# Designing a minibinder against a MarR family regulator

Our target was a MarR family transcriptional regulator from Streptomycetaceae. The site was mostly helical, mixing hydrophobic patches with charged side chains, and we approached it with a 68-residue minibinder built around three helices.

Target sequence: MTDQHPGSRSAPLTSPDEVATALLTAVESLVVLWGRAHQAPGTTVSTSQLRALITIDRHRRIHLRGLAEELGAAASVTSRICDRLQTAGLIDRDVGEADRRQVILRLTREGAALLAELRERRRAGLRATLAGMAPAARASLLAGLEEYHRAAEPVAQPVAPPVAQPVAQPAAQPVAPTGHDAAPAG

Starting binder: DDDAFRELRSLVRSASRRSPHTAVIAKLLLEVVEPSRRSREDDDDDDDYSDELLNNAMDFLADLELDD

Co-folded model of the target and the binder:
């Protein structure tokens, strides 16, 4: 009574070109949905100001020249960003005791609280989206991203030369170093 | 507009240096946003959509750097 051929629709059916197009469309849709789900993630600070806050938080204390280097910005541009953040009460800016040309930056309590709020908002949005997915779909998403990352990694060892069209073998990934005190102080 | 895309590219470059997973996401976002700008026509909704997409991508990339 059933005249459908079984099973042929469960496998991936699309070429890499078709998948790439669908992936870019899906990424675009997710970015739009992400932006609309956030209530106003940047109403207090601009994107440039947010980058500065994150960088200062990561280093705990950083001098102005180091911040400019991390942001890839001129010192004058970085100084103006810091002026606005200090006026907003989000960072403290001290001069060095022995050398007044050294400006040391750190977050205020209010600046740290803003970043903590943004982190929780991001985490809550992710949790809500993942909770709406079937468990198998969540697992497939994670596995797909891991496989994509592995395939995009540059070839670490030479493949055997020119037997056929070269196919990069997955490189054995070295164990990532365990983090230590890596932040340099000025 | 040129300043916004310069900032987007700076964010992508920064994200790409932070971790390999972030680099994949950042490059995909750039692939999505740049053609949207170049495909603009005299459609009223396209200008608002392209600006929304650009701003969302920039905010998303900056937000990714919240994770250590």
């Amino acid at each position: 009574m059933t005249d459908q051929h079984p099973g042929s629709r469960s496998a991936p059916l699309t070429s890499p070109d078709e998948v790439a197009t669908a992936l870019l469309t899906a990424v675009e849709s997710l970015v739009v949905l992400w932006g609309r789900a956030h209530q106003a993630p940047g109403t207090t600070v601009s994107t440039s100001q947010l980058r500065a806050l994150i960088t200062i938080d990561r280093h705990r204390r950083i001098h102005l020249r180091g911040l400019a280097e991390e942001l890839g910005a001129a010192a004058s541009v970085t100084s103006r960003i810091c002026d606005r953040l200090q006026t907003a009460g989000l960072i403290d800016r001290d001069v060095g005791e022995a050398d007044r040309r050294q400006v040391i930056l750190r977050l205020t309590r209010e600046g740290a609280a803003l970043l903590a709020e943004l982190r929780e908002r991001r985490r809550a949005g992710l949790r809500a989206t993942l909770a709406g997915m079937a468990p198998a779909a969540r697992a497939s998403l994670l596995a797909g991203l891991e496989e994509y990352h592995r395939a995009a990694e540059p070839v670490a060892q030479p493949v055997a030369p020119p037997v056929a069209q070269p196919v990069a073998q997955p490189a054995a990934q070295p164990v990532a170093p365990t983090g230590h005190d890596a932040a340099p102080a000025g | 507009d040129d300043d916004a895309f310069r900032e987007l590219r700076s964010l992508v470059r920064s994200a790409s240096r932070r971790s390999p997973h972030t680099a994949v996401i950042a490059k995909l976002l750039l692939e999505v946003v740049e053609p949207s700008r170049r495909s603009r026509e005299d459609d009223d909704d396209d200008d608002d959509y392209s600006d929304e997409l650009l701003n969302n991508a920039m905010d998303f990339l900056a937000d990714l750097e919240l994770d250590d």

All structures and binding effects here came from computer prediction, not from experiments. Each variant was made from the best design so far, the working design, and compared with it. Changes always refer to binder residues.

## V24I, A57N and F60Y

This variant underperformed in silico, and we kept the starting design. In helix 2, binder Val24 had rested against target Tyr148 and His149. In helix 3, Ala57 had grazed target Val31, and Phe60 had leaned on target Trp34. The variant could not be placed confidently, so we had no new contacts to explain the loss.

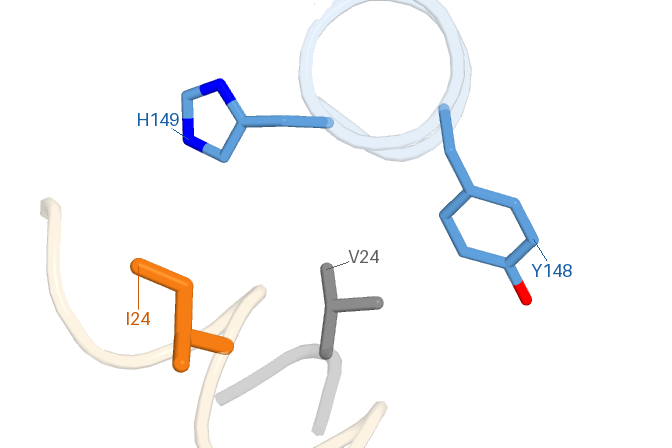
V24I is overlaid on the earlier pose near Tyr148 and His149, with the old side chain gray, the new one orange and target residues blue. Each close-up shows one of several predicted models, with close polar atoms joined by dashes; only those that persist from model to model count as bonds in the text.

## P35R and D63N

Predicted binding improved, and we carried both forward. Pro35 in helix 2 had made no lasting contact, whereas arginine lay against target Leu24 and formed a salt bridge with target Glu28. In helix 3, Asn63 stayed against target Trp34 and Arg122, trading aspartate's salt bridge to Arg122 for a hydrogen bond. Binder Glu52 lost its bridge to target Arg36. Either change could have driven the gain.

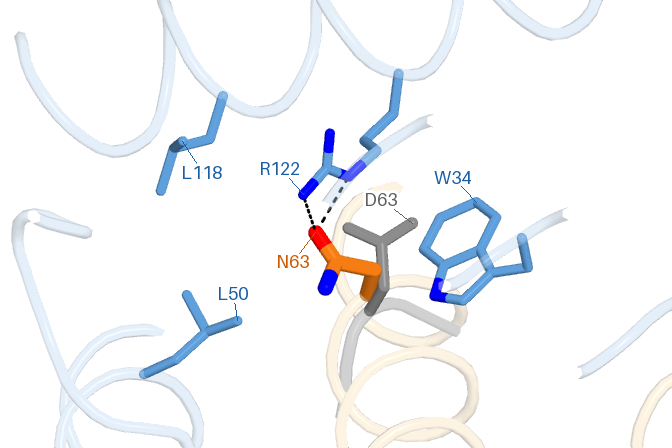
D63N is shown with target Trp34, Leu50, Leu118 and Arg122.

## R40A, D59S and A62V

These came out ahead in the prediction and joined the working design. In helix 3, Ala62 had only brushed the target, while valine settled against its Thr47, Leu50 and Arg51, plausibly filling spare room. Ser59 gave up aspartate's hydrogen bond to target Trp34, retaining only a light touch. Position 40 stayed clear of the interface.

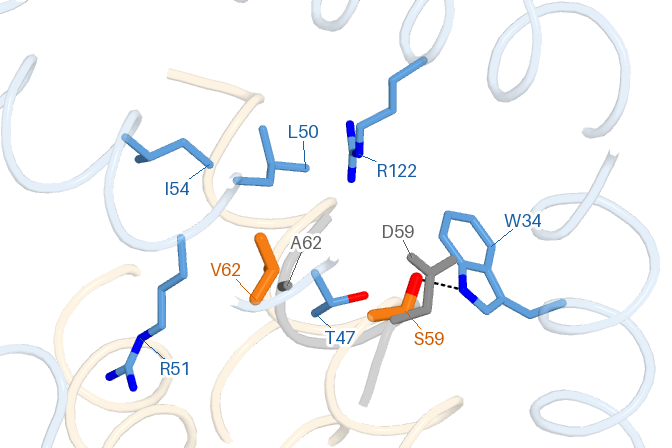
A62V and D59S appear with target Trp34, Thr47, Leu50, Arg51, Ile54 and Arg122.

## V24L and R35Y

This pair was predicted to diminish binding sharply, and we discarded it. Binder Leu24 kept target Tyr148 and His149 but exchanged Leu145 for Ala152. Tyr35 lost arginine's bridge to target Glu28 and scarcely reached target Leu24. Binder His21 and Leu28 lost contacts too. Extra bulk may have displaced helix 2, although the missing charge was an equally fair suspect.

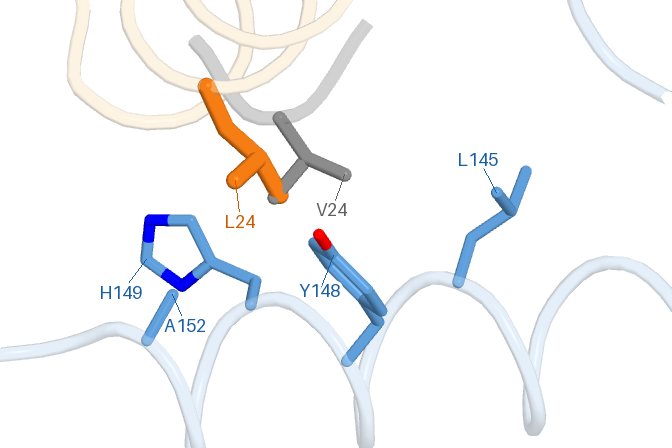
V24L is shown among target Leu145, Tyr148, His149 and Ala152.

## E7Q, K27H and E31L

The variant outperformed the working design in silico and replaced it. In helix 1, Gln7 surrendered glutamate's salt bridge to target Arg51. In helix 2, His27 just reached target Tyr148, where lysine had found no steady partner. Leu31 touched target Leu24 as glutamate had, and a hydrophobic side chain may have suited that neighbor better. We could not divide the credit.

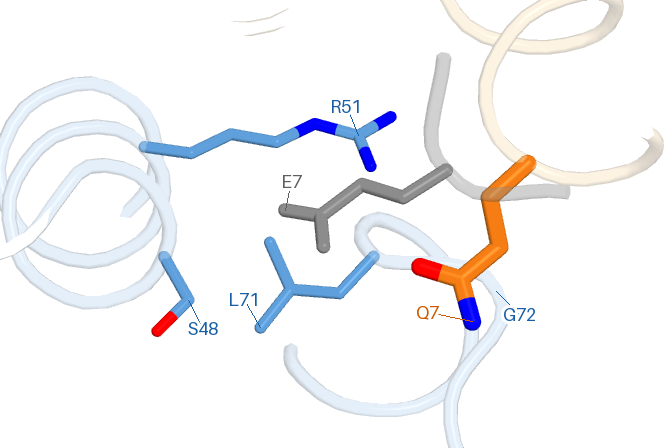
E7Q appears near target Ser48, Arg51, Leu71 and Gly72.

## R13K and R17Y

Predicted binding was essentially unchanged, so neither was kept. These helix 1 positions had no consistent target contact before or after. Nearby, binder Ser10 gained hydrogen bonds to target Arg51 and the Glu70 backbone, without any net benefit.

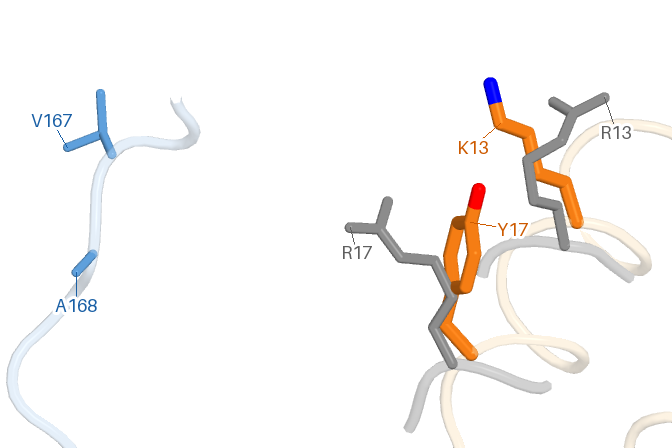
R17Y and R13K are drawn with target Val167 and Ala168.

## D67I

This single change was predicted to be beneficial, and we adopted it. At the end of helix 3, Asp67 had formed salt bridges with target Arg122 and Arg123. Isoleucine lay against both, while its backbone hydrogen-bonded to Arg123. Why might that be better? Arginine has a long hydrocarbon stem, and covering it may be worth more than a salt bridge exposed to water.

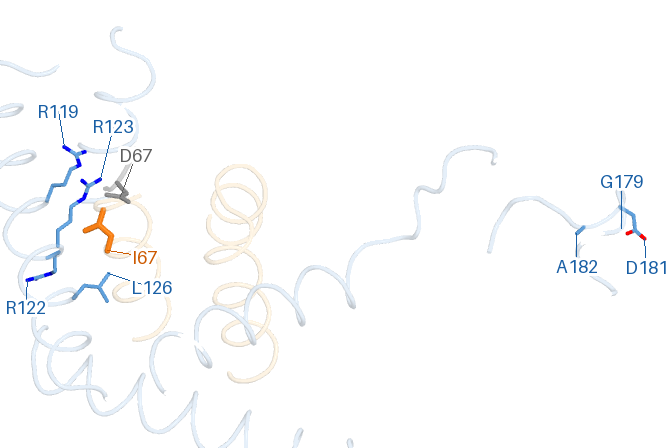
D67I is shown with target residues including Arg119, Arg122, Arg123 and Leu126.

## L8F and V24A

Together these were predicted to boost binding, and both stayed. Position 8 in helix 1 had no stable contact either way. Ala24 retained valine's target partners, Leu145, Tyr148 and His149, while binder His21 and Ile25 gained contact with Leu145, and Ala23 with His149. The smaller side chain probably let helix 2 sit closer. That fitted the setbacks with isoleucine and leucine, though position 24 never changed alone.

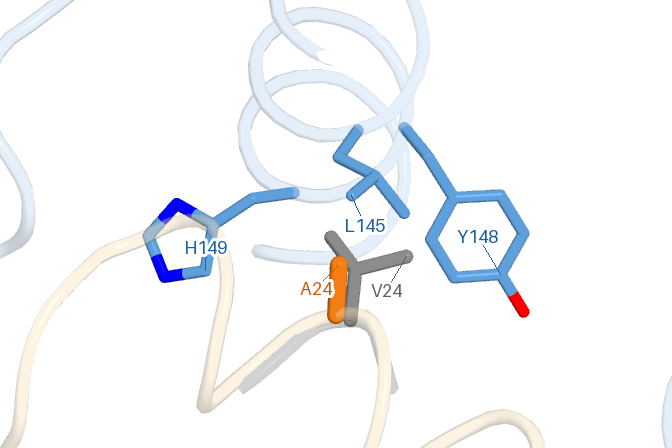
V24A appears beside target Leu145, Tyr148 and His149.

## E65D

The prediction was neutral, and we kept glutamate. In helix 3, Glu65 had hardly touched target Arg58, whereas the shorter aspartate formed a salt bridge with it. Perhaps the attraction only repaid the cost of shedding water.

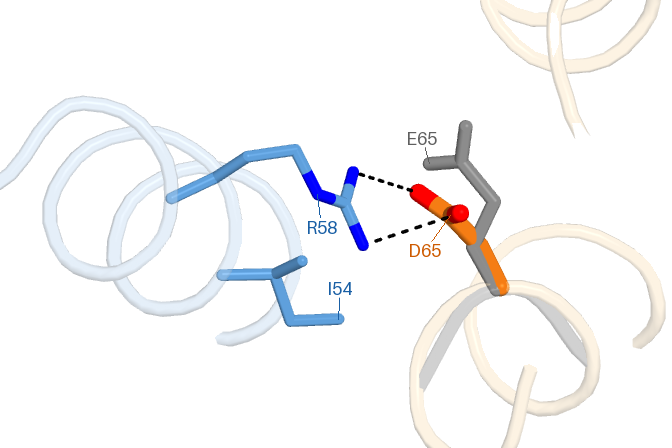
E65D is shown with target Ile54 and Arg58.

## S59V, F60M and N63L

This variant came out behind in the prediction and was dropped. By now, binder Ser59 hydrogen-bonded to target Trp34, and Asn63 to target Arg122. Valine and leucine kept touching those partners but lost both bonds, with Val59 also meeting target His38 and Thr47. Met60 retained Trp34 and added target Val31. The extra hydrophobic contact apparently did not offset the lost polar bonds or aromatic ring.

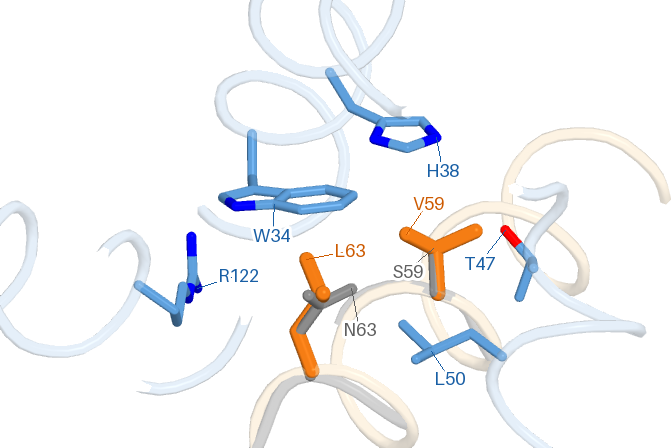
N63L and S59V appear with target Trp34, His38, Thr47, Leu50 and Arg122.

## S10E, H21M and N63D

Predicted binding was reduced, and we set these aside. Glu10 lost serine's hydrogen bonds to target Arg51 and the Glu70 backbone, resting on Gly72 instead. Met21 kept target Leu145 but lost Leu142. Asp63 restored the salt bridge to target Arg122, which did not rescue the variant. Any of the three could have contributed.

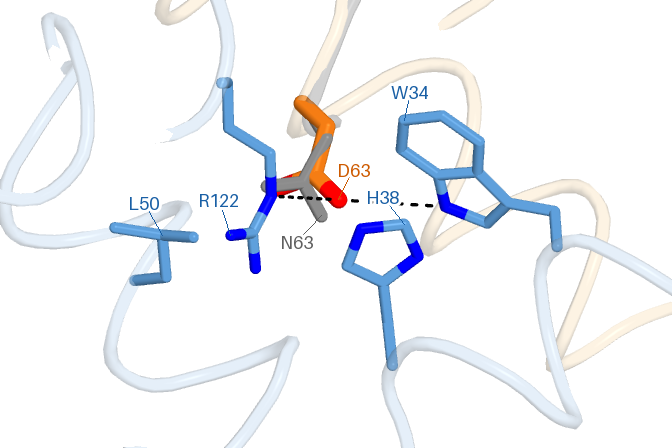
N63D is shown with target Trp34, His38, Leu50 and Arg122.

## D1S and E65D

These made no appreciable difference in silico and were not retained. The binder's first residue stayed off the interface. Asp65 again bridged to target Arg58, echoing the neutral result it had given alone.

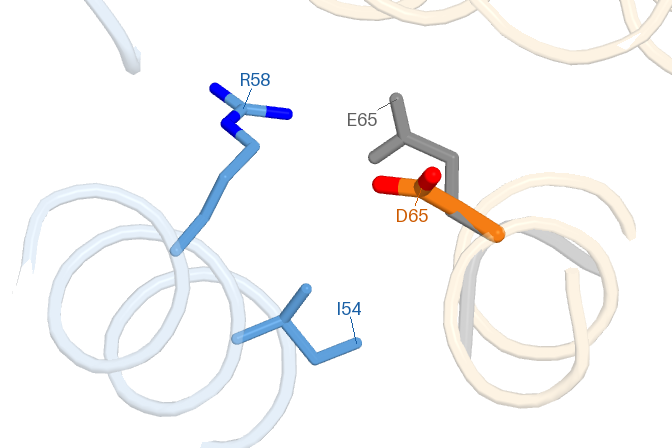
E65D is drawn beside target Ile54 and Arg58.

## S10A, H21Y and N56Y

The variant finished about level in the prediction, so the working design stood. Ala10 lost serine's hydrogen bonds, while Tyr21 added target Glu146 to histidine's contacts. In helix 3, Asn56 had touched target Gly35; tyrosine also reached Val32 and Arg36 and hydrogen-bonded to Gln39. Binder Ala23 and Ala24 lost contact with target His149 and Tyr148, respectively, so gains and losses may have cancelled.

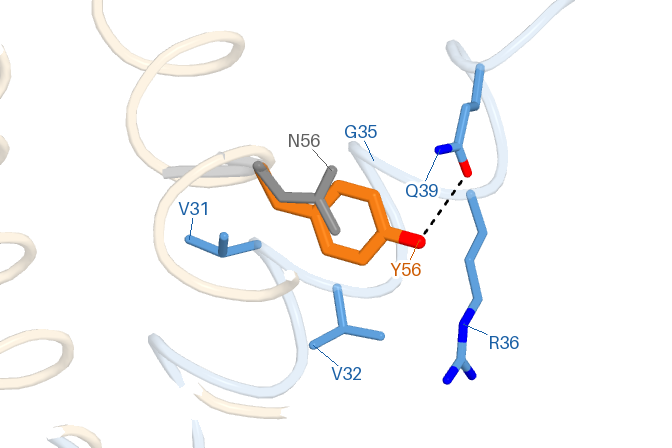
N56Y appears with target Val31, Val32, Gly35, Arg36 and Gln39.

## F5Y

This change was predicted to be neutral, and we left it out. Neither ring at this helix 1 position engaged the target steadily, so the added hydroxyl presumably had little to offer.

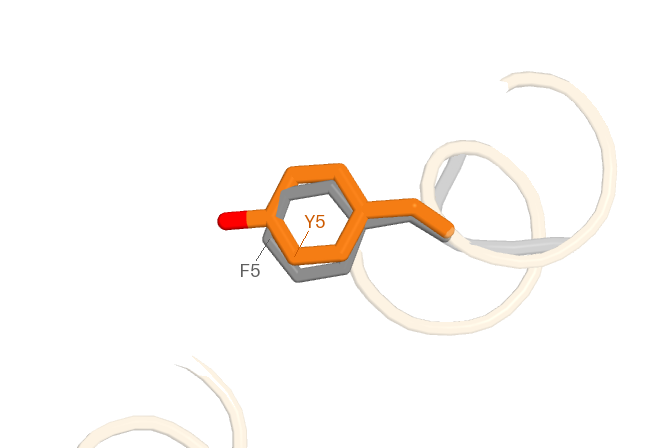
F5Y is shown with no target residue close enough to draw.

## Q7H and L31R

Predicted binding held steady, and neither change was adopted. Gln7 had a backbone hydrogen bond to target Arg51; histidine bonded to the target's Gly72 backbone instead, and both touched Ala73. Arg31 preserved leucine's contact with target Leu24, probably through its hydrocarbon stem.

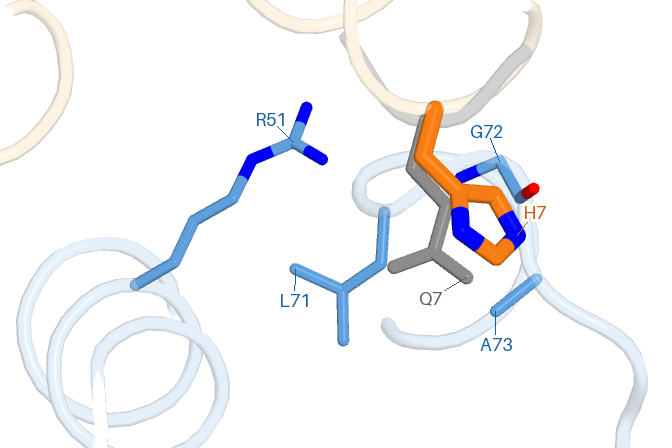
Q7H appears with target Arg51, Leu71, Gly72 and Ala73.

## What the target wants from a binder

The best design was the one reached with L8F and V24A, and it came out far ahead of the start in the prediction, with a confidently modelled interface. It also carried E7Q, K27H, E31L, P35R, R40A, D59S, A62V, D63N and D67I.

Final binder: DDDAFRQFRSLVRSASRRSPHTAAIAHLLLLVVERSRRSAEDDDDDDDYSDELLNNAMSFLVNLELID

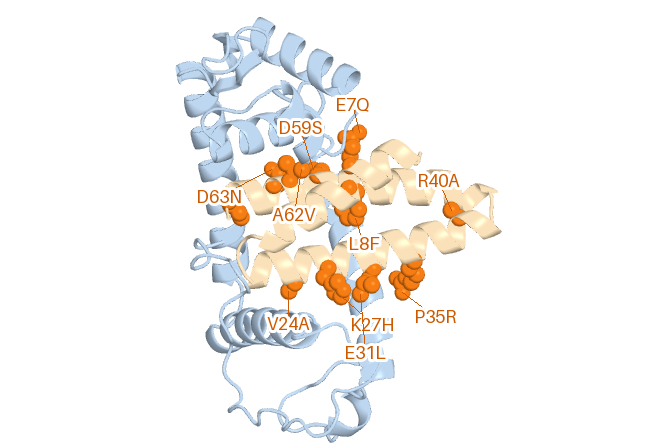
The final complex shows the target in pale blue, the binder in pale orange and the changed side chains as orange spheres.

So what did the predictions favor? Remember that most changes were judged in groups. On binder helix 2, they favored a small residue at 24, facing target Leu145, Tyr148 and His149, with His21 and His27 alongside. Binder Leu28, Leu31 and Val32 covered the hydrophobic patch at target Leu23, Leu24 and Val27, while Arg35 supplied a positive charge for target Glu28.

On helix 3, they favored neutral hydrogen-bonding residues at 59 and 63, with Phe60 against target Trp34. Hydrophobic side chains suited 62, 66 and 67, spanning target Leu50, Ile54, Leu118 and the nearby arginines, and isoleucine at 67 was the clearest individual gain. Helix 1 contributed Gln7, Ser10 and Leu11 around target Arg51.

The predictions argued against enlarging position 24 or stripping the polar groups from 59 and 63. They also warned against pairing every target arginine with an acid: aspartate brought nothing at 65 and was beaten by isoleucine at 67.